The starting design is a 90-residue minibinder modeled against a phage head-tail adaptor from Mahella australiensis.

Target sequence: MYWVVKAMDAIDAMIAATNNLIAENPSKISIHRTEYIEDENGGRKKVEITLPPFSGRLVPSAAKPQMVRDEAGGLVRASWTLIAPPEADIRVGSDVEDTFIVNGQTFKVVGVIYRKWHDQAYAIHAEAEVML

Starting design: RKEVKLDLKIKVSDDEDEEEEVIDSMVEFLKKIVKAVEDGSDVRVSVTIVTDPDTVSFIAEQLVQALKSVIDELKNKVKGKFEYKIEIIR

Predicted starting complex, target first:
């Protein structure tokens, strides 16, 4: 029976679970990426692209129930977590800005966590903040 | 005919070291189930997942989905009696 555990590789089961949970309440995510690239003279050049879409699930961040005021003075939750499949291309860094739109609201990626088992990713948890 | 009861109780954590240990425990538990089935036993499985109220419940739900998927495939290949229960306690 070793082949039963091997055929249902634990990492594959965790990846399938990620995709199933996303499918319960999915959003179509298109990352808009702004990159800053050094030009010939040591200056910075701005490059913008929109990546191919993937299915993700946006949930409130459990660890940070922070509220901020929008332009109308209303309170909105600032911190969110985007659950994504492990193959999604989501970045954070000083030379890159990833944003996305869900239900008319723009979010900025501020952190990227790979959920891993034995150095194999089964999900991405991208921390995002509302852009007002 | 023997009946084997296999019980697993795990606590969900967002700590990296504890998360790997939890998944390792699940894998070892699944191996025990496979061995009981290979021995021709009737098998009853109980899994309890404990989640801290302040911990992201999505992690617990992901573990349930992964366990259910693997156990359901194993159950399809078993010729004897096989019963299982997975529950989350908050």
């Amino acid at each position: 029976m070793y082949w039963v555990v091997k055929a249902m590789d634990a990492i594959d089961a965790m990846i399938a679970a990620t995709n199933n949970l996303i499918a319960e309440n999915p959003s179509k995510i298109s990352i808009h990426r702004t990159e800053y690239i050094e030009d010939e003279n040591g200056g910075r050049k701005k490059v913008e692209i929109t990546l191919p879409p993937f299915s993700g699930r946006l949930v409130p961040s459990a660890a940070k129930p922070q509220m901020v005021r929008d332009e109308a003075g209303g309170l909105v939750r600032a911190s969110w977590t985007l659950i994504a499949p492990p193959e999604a291309d989501i970045r954070v860094g000083s030379d890159v800005e990833d944003t996305f739109i869900v239900n008319g609201q723009t979010f900025k990626v501020v952190g990227v966590i790979y959920r891993k088992w034995h150095d194999q990713a089964y999900a991405i948890h991208a921390e995002a903040e509302v852009m007002l | 005919r023997k009946e084997v009861k296999l019980d697993l109780k795990i606590k969900v954590s967002d700590d990296e070291d504890e998360e790997e240990e939890v998944i390792d425990s699940m894998v070892e538990f699944l191996k025990k189930i496979v061995k009981a089935v290979e021995d021709g036993s009737d098998v009853r499985v109980s899994v309890t997942i404990v989640t801290d109220p302040d911990t992201v419940s999505f992690i617990a739900e992901q573990l349930v989905q992964a366990l259910k998927s693997v156990i359901d495939e194993l159950k399809n290949k078993v010729k004897g009696k096989f019963e299982y229960k997975i529950e989350i306690i908050r």

The binder lays two helices on the target. The first uses Glu19, Glu20, Ile23, Asp24 and Val27 to engage target Arg115, Trp117, His118 and Tyr122. The second runs along the target helix bearing Met14 and Leu21, with binder Phe58 and Gln62 each touching several residues. All structures and binding outcomes here are computed, and none is measured.

## Design 1

Asparagine replaces Glu20, which hydrogen-bonds to target His118, glutamate replaces Val27, which rests on target Trp117, and isoleucine replaces the noncontacting Glu73. The binder likely ranks below the starting design, which remains the working design. No reliable pose emerges, though a charge beside the tryptophan ring is a plausible cost.

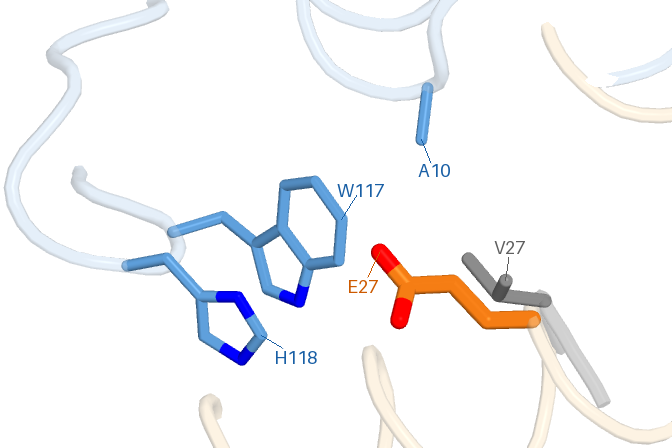
Glutamate (orange) in place of Val27 (gray), overlaid on the earlier pose, with target Ala10, Trp117 and His118 (blue). Only one of the repeated predictions is pictured each time, with dashes for its possible hydrogen bonds; some don't hold up in repeat predictions, and the text doesn't count them.

## Design 2

Methionine replaces both Asp24, which hydrogen-bonds to target Trp117 and His118, and Phe58, which contacts target Leu21, Arg57 and Ile83. Glutamine replaces Glu73. These changes likely disfavor complex formation. The pose is uncertain, but losing either the carboxylate or the ring could matter.

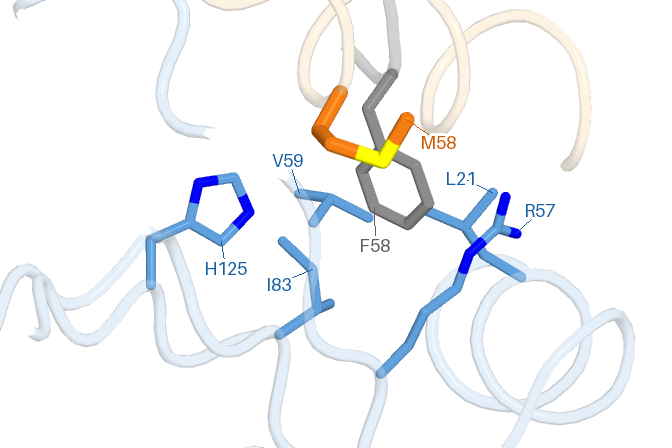
Methionine in place of Phe58, with target Leu21, Arg57 and Ile83.

## Design 3

Glutamine replaces Glu19, which forms a salt bridge with target Arg115 and a hydrogen bond with target Tyr122, and tyrosine replaces Phe58. The modeled complex suggests essentially unchanged binding, so neither is kept. Gln19 only grazes those partners, while Tyr58 lies against target Val59 and Ile83. That salt bridge appears dispensable, and tyrosine seems to preserve the ring's packing role.

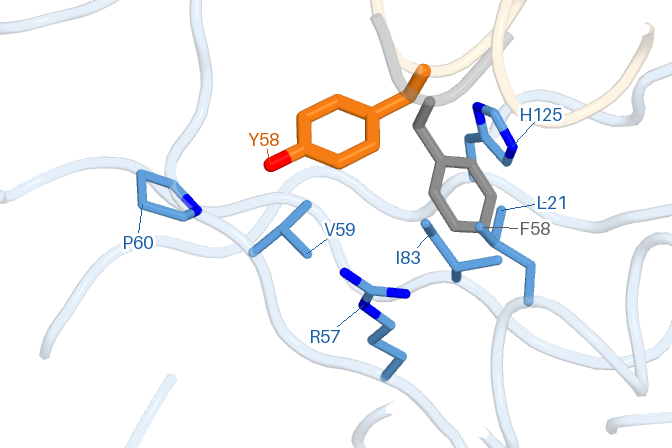
Tyrosine in place of Phe58, with target Leu21, Val59 and Ile83.

## Design 4

Tyrosine replaces Glu19 and arginine replaces Glu20, the partners of target Arg115 and His118, while leucine replaces Phe58. The binder is predicted to bind much less strongly, and its placement is unresolved. Two acids and the phenyl ring go together, so the cause cannot be isolated.

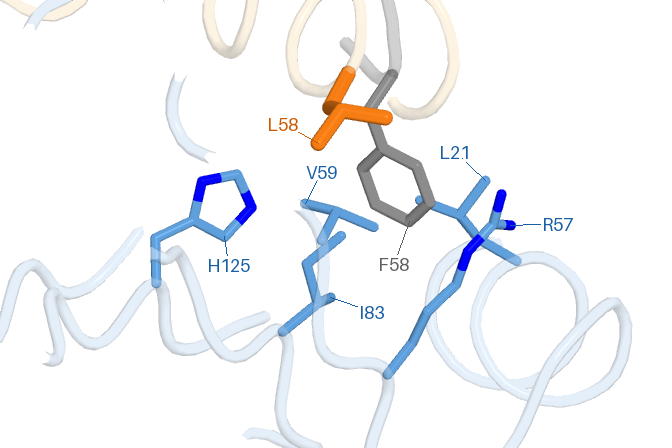
Leucine in place of Phe58, with target Leu21, Val59 and Ile83.

## Design 5

Tyrosine replaces Val37, which has no stable target contact, and arginine replaces Glu61, which touches target Leu21. The binder likely ranks below the working design. Without a dependable pose, the contacts offer no explanation.

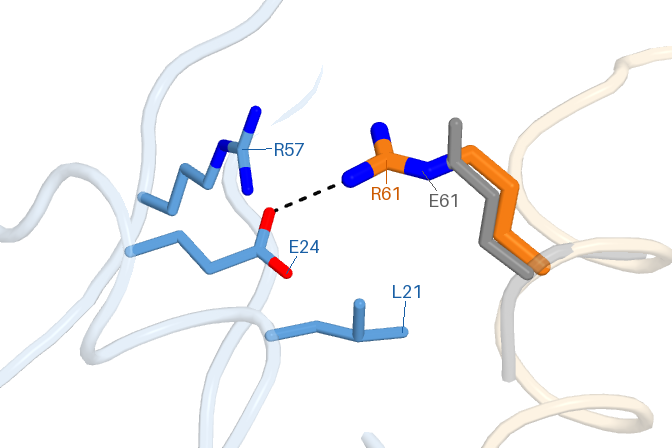
Arginine in place of Glu61, with target Leu21, Glu24 and Arg57.

## Design 6

Valine replaces both Glu20, the partner of target His118, and Phe58, beside target Ile83. The pair likely disfavors complex formation, and the binder finds no clear position. Valine cannot form the side-chain hydrogen bond and has less reach than phenylalanine, so either change could contribute.

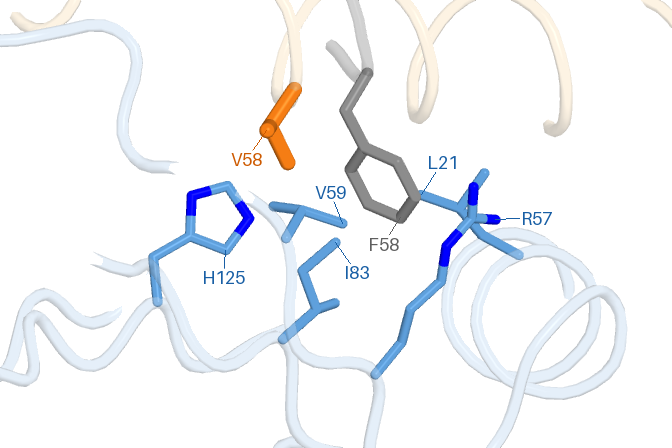
Valine in place of Phe58, with target Leu21, Val59 and Ile83.

## Design 7

Alanine replaces Glu20, and aspartate replaces Glu38, which just brushes target Tyr2. The modeled complex suggests looser binding, with an uncertain pose. Because the second change is conservative and peripheral, losing the hydrogen bond to target His118 is the likelier cause.

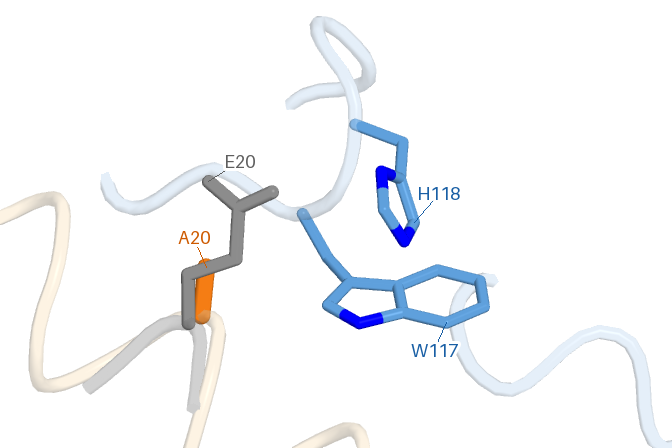
Alanine in place of Glu20, with target Trp117 and His118.

## Design 8

Isoleucine replaces Lys31, which grazes target Val5. Valine replaces Glu61 and phenylalanine replaces Leu63, which contact target Leu21 and Met14, respectively. The binder is expected to bind far less strongly. No trustworthy pose shows why, but extra hydrophobicity alone does not appear sufficient.

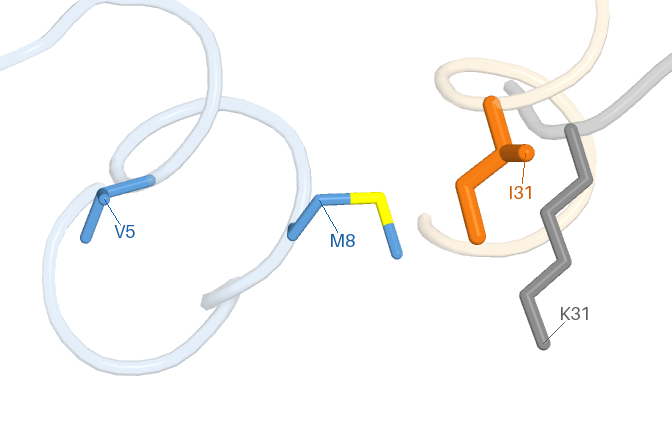
Isoleucine in place of Lys31, with target Val5 and Met8.

## Design 9

Alanine replaces Leu67 and asparagine replaces Glu73, neither of which steadily touches the target. The binder likely ranks above the starting design and becomes the working design.

Ala67 stays out of contact, and Asn73 only skims target Val4. Binder Ile23, Val27 and Phe58 gain contacts with target Met14, Ala10 and His125, respectively, while binder Ala66 leaves target Ala13. The benefit may be indirect, through a resettling of the helices.

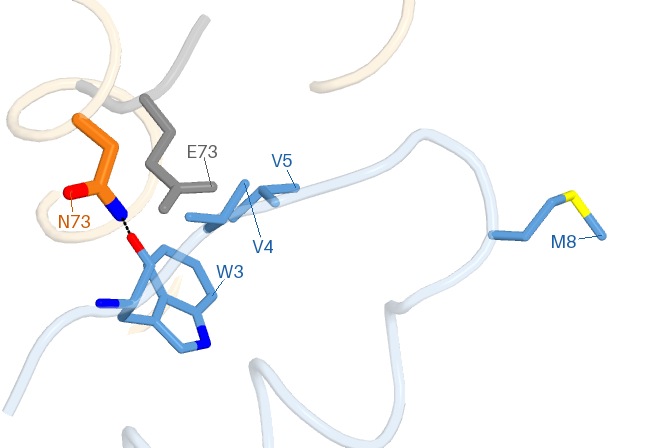
Asparagine in place of Glu73, with target Val4, Val5 and Met8.

## Design 10

Valine replaces Ile23, which sits against target Met14, Trp117 and Tyr122. Histidine replaces Phe58, whose partners include target Ile83 and His125, and aspartate replaces Asn73, near target Val4. These changes likely disfavor complex formation strongly. The pose is unreliable, but a shorter side chain and a more polar ring could both weaken hydrophobic packing.

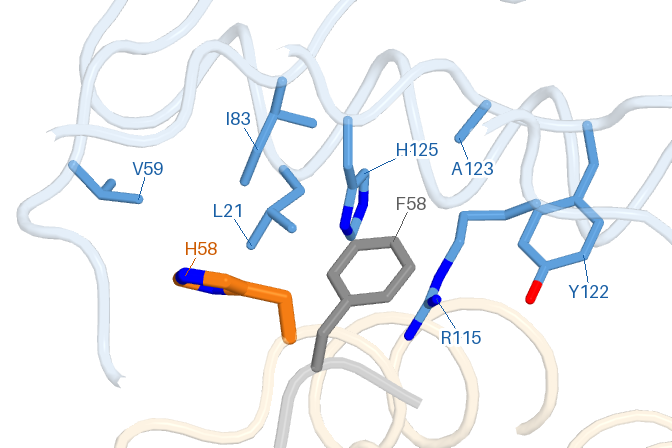
Histidine in place of Phe58, with target Leu21, Ile83 and His125.

## Design 11

Aspartate replaces Glu18, leucine replaces Ser69 and glutamine replaces Lys77, all at positions without stable target contacts. The modeled complex suggests much tighter binding, and all three changes enter the working design.

The pose shifts. Asp18 remains out of contact, Leu69 meets target Ala16, and Gln77 lies against target Val5 and hydrogen-bonds to the target's Lys6 backbone. Binder Glu38 also reaches target Val5, and binder Ala66 meets target Ala13 and Met14. Binder Val27 leaves target Ala10, and binder Gln65 loses a hydrogen bond to target Glu24. Extending the interface toward the target's N-terminus plausibly outweighs these losses, though no single change can be credited.

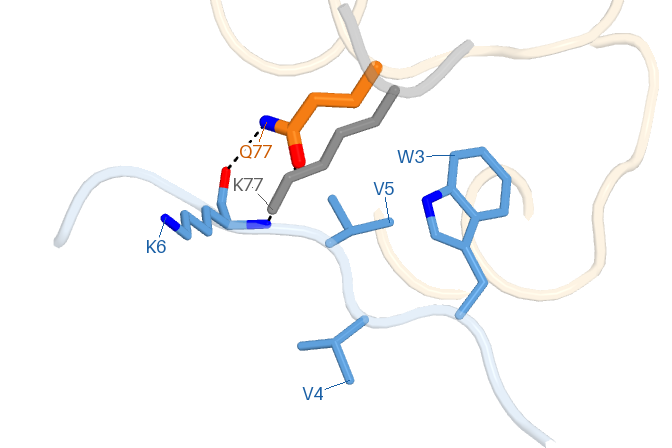
Glutamine in place of Lys77, with the old binder overlaid on the new pose beside target Val5 and Lys6.

## Design 12

Asparagine replaces Ile23, which contacts target Met14, Trp117 and Tyr122, and threonine replaces Glu38, which rests on target Val5. The binder is predicted to bind less strongly.

Asn23 loses target Tyr122, and Thr38 only brushes target Trp3 and Val5. Binder Gln62 stops packing against target Met14, although binder Glu20 gains a hydrogen bond to the target's His118 backbone. A small amide probably suits this hydrophobic patch less well than isoleucine.

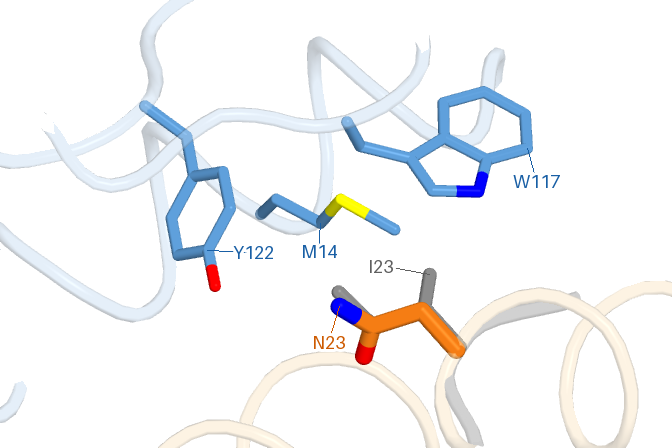
Asparagine in place of Ile23, with target Met14, Trp117 and Tyr122.

## Design 13

Lysine replaces Glu19, the salt-bridge partner of target Arg115. Phenylalanine replaces Leu63, which now only grazes target Met14, and glutamine replaces Val70, lightly touching target Met8 and Ala13. The binder likely ranks above the working design and takes its place.

Phe63 packs against target Met14, and Gln70 against target Ala13. Lys19 brings a like charge near target Arg115, but binder Glu16 takes over the salt bridge. Binder Phe58 and Asn73 gain target Thr81 and Met8, respectively. Fuller packing may offset the repulsion, although Phe63 also appears in Design 8 and so guarantees no gain.

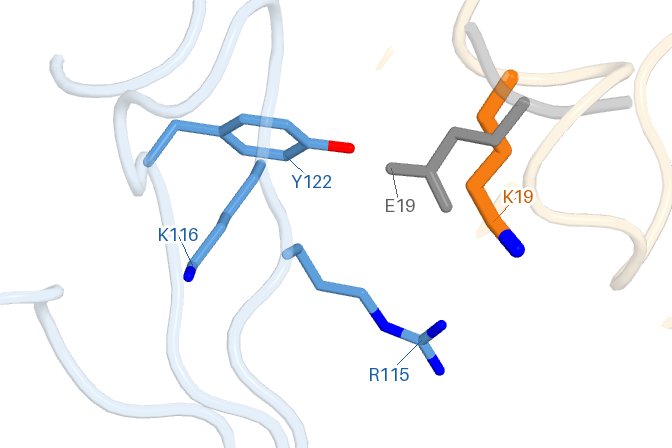
Lysine in place of Glu19, with target Arg115 and Tyr122.

## Design 14

Isoleucine replaces the noncontacting Leu30, and alanine replaces Val78, which skims target Val5. The changes likely leave complex formation unaffected and are not kept. Ile30 just reaches target Ala7 and Ala78 makes no stable contact, suggesting that both positions are peripheral.

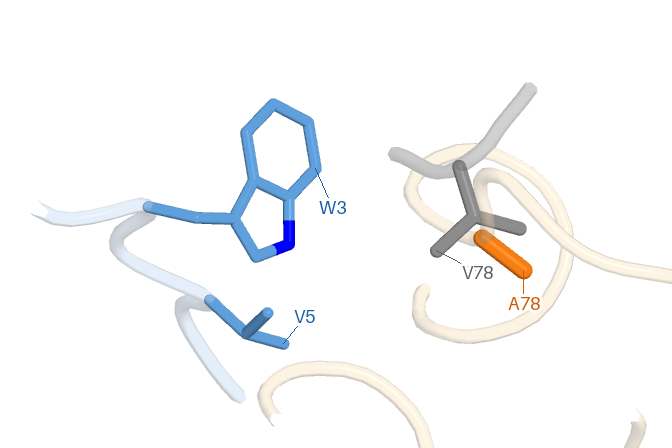
Alanine in place of Val78, with target Trp3 and Val5.

## Design 15

Leucine replaces Gln62, which hydrogen-bonds to target Thr18 and the Met14 backbone and contacts target Met14, Ala17, Leu21 and Tyr122. Valine replaces Ile49 and aspartate replaces Lys81, both out of contact. The modeled complex suggests unchanged binding, and the working design stands. Leu62 nestles among target Met14, Ala17, Thr18 and Tyr122, so hydrophobic packing may compensate for the lost hydrogen bonds.

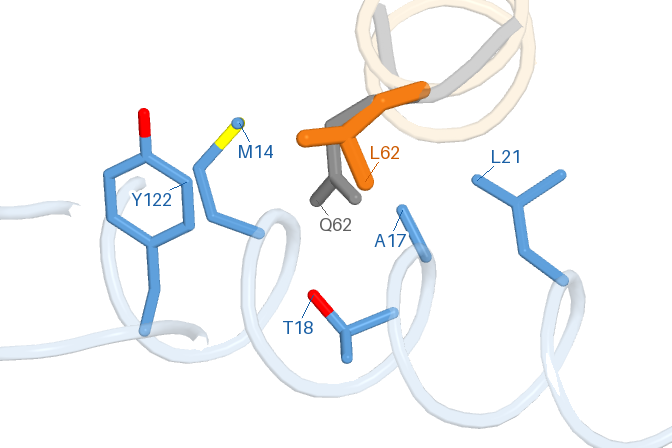
Leucine in place of Gln62, with target Met14, Ala17, Thr18 and Tyr122.

## Design 16

Alanine replaces Val34 and asparagine replaces Glu38, both against target Val5, and leucine again replaces Gln62. The binder is expected to bind with about the same strength, and nothing is carried forward. Ala34 nearly loses contact, perhaps balanced by Asn38, which touches target Val4 and Val5 and hydrogen-bonds to the latter's backbone. Leu62 also reaches target Leu21 here.

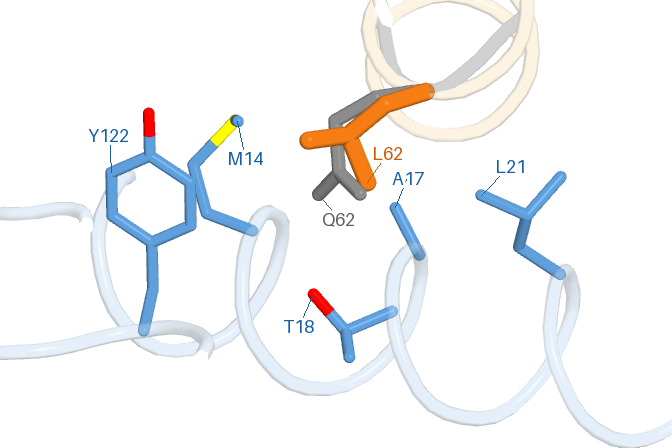
Leucine in place of Gln62, with target Met14, Thr18 and Leu21.

## Design 17

Histidine replaces Gln62, beside target Met14 and Thr18. Glutamate replaces Gln70 and lysine replaces Leu74, which rest on target Ala13 and Ala7, respectively. The binder likely ranks far below the working design, with no convincing pose. A rigid ring may fit poorly where glutamine and leucine both fit, or the new charges may disrupt packing against the alanines.

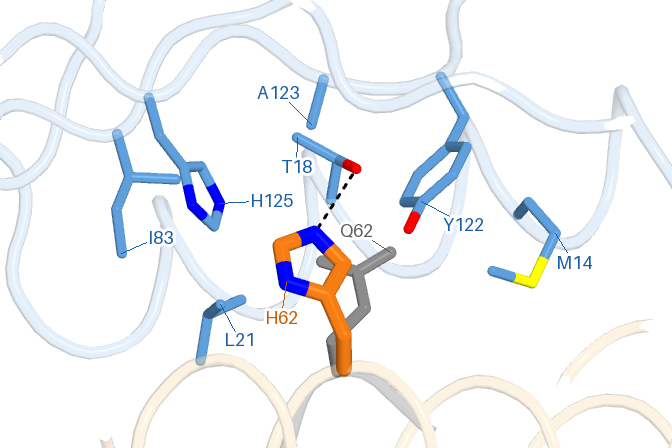
Histidine in place of Gln62, with target Met14, Thr18 and Tyr122.

## Design 18

Proline replaces Glu16, which pairs with target Arg115, leucine replaces Gln62, and valine replaces the noncontacting Ile89. The changes likely leave complex formation unaffected and are not kept. Pro16 meets target Ile113, Leu62 contacts target Met14, Ala17 and Thr18, and binder Val27 leaves target Trp117. Again, a salt bridge to target Arg115 appears optional.

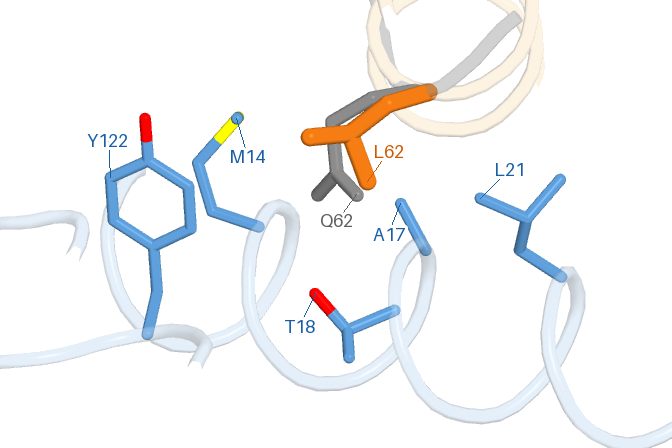
Leucine in place of Gln62, with target Met14, Ala17 and Thr18.

## What the predictions favor

Design 13 is the best overall, combining the changes from Designs 9, 11 and 13. It is predicted to bind far better than the start, with a confidently modeled interface.

Final design: RKEVKLDLKIKVSDDEDDKEEVIDSMVEFLKKIVKAVEDGSDVRVSVTIVTDPDTVSFIAEQFVQAAKLQIDNLKNQVKGKFEYKIEIIR

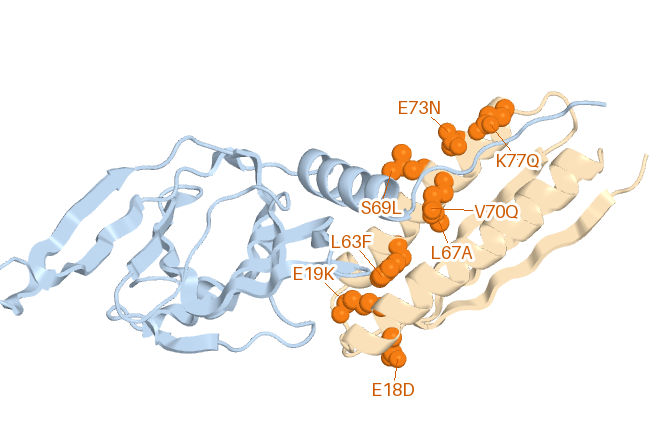
The final complex, with the target pale blue, the binder pale orange and side chains that differ from the start as orange spheres.

On the binder's first helix, the predictions favor Glu20 and Asp24 hydrogen-bonding at target Trp117 and His118, beside hydrophobic Ile23 and Val27. On the second, they favor phenylalanine or tyrosine at position 58 near target Ile83, and glutamine or leucine at 62 against target Met14. The favored interface continues through binder Phe63, Leu69, Gln70, Asn73, Leu74 and Gln77, uncharged residues that cover the target's methionines and alanines and reach its Lys6 backbone. A salt bridge to target Arg115 seems unnecessary.

The predictions argue against replacing binder Glu20, shrinking Ile23, putting aliphatic residues or histidine at 58, using histidine at 62, or adding charge at 27, 70 or 74. These warnings remain inferences, because every design carries several changes.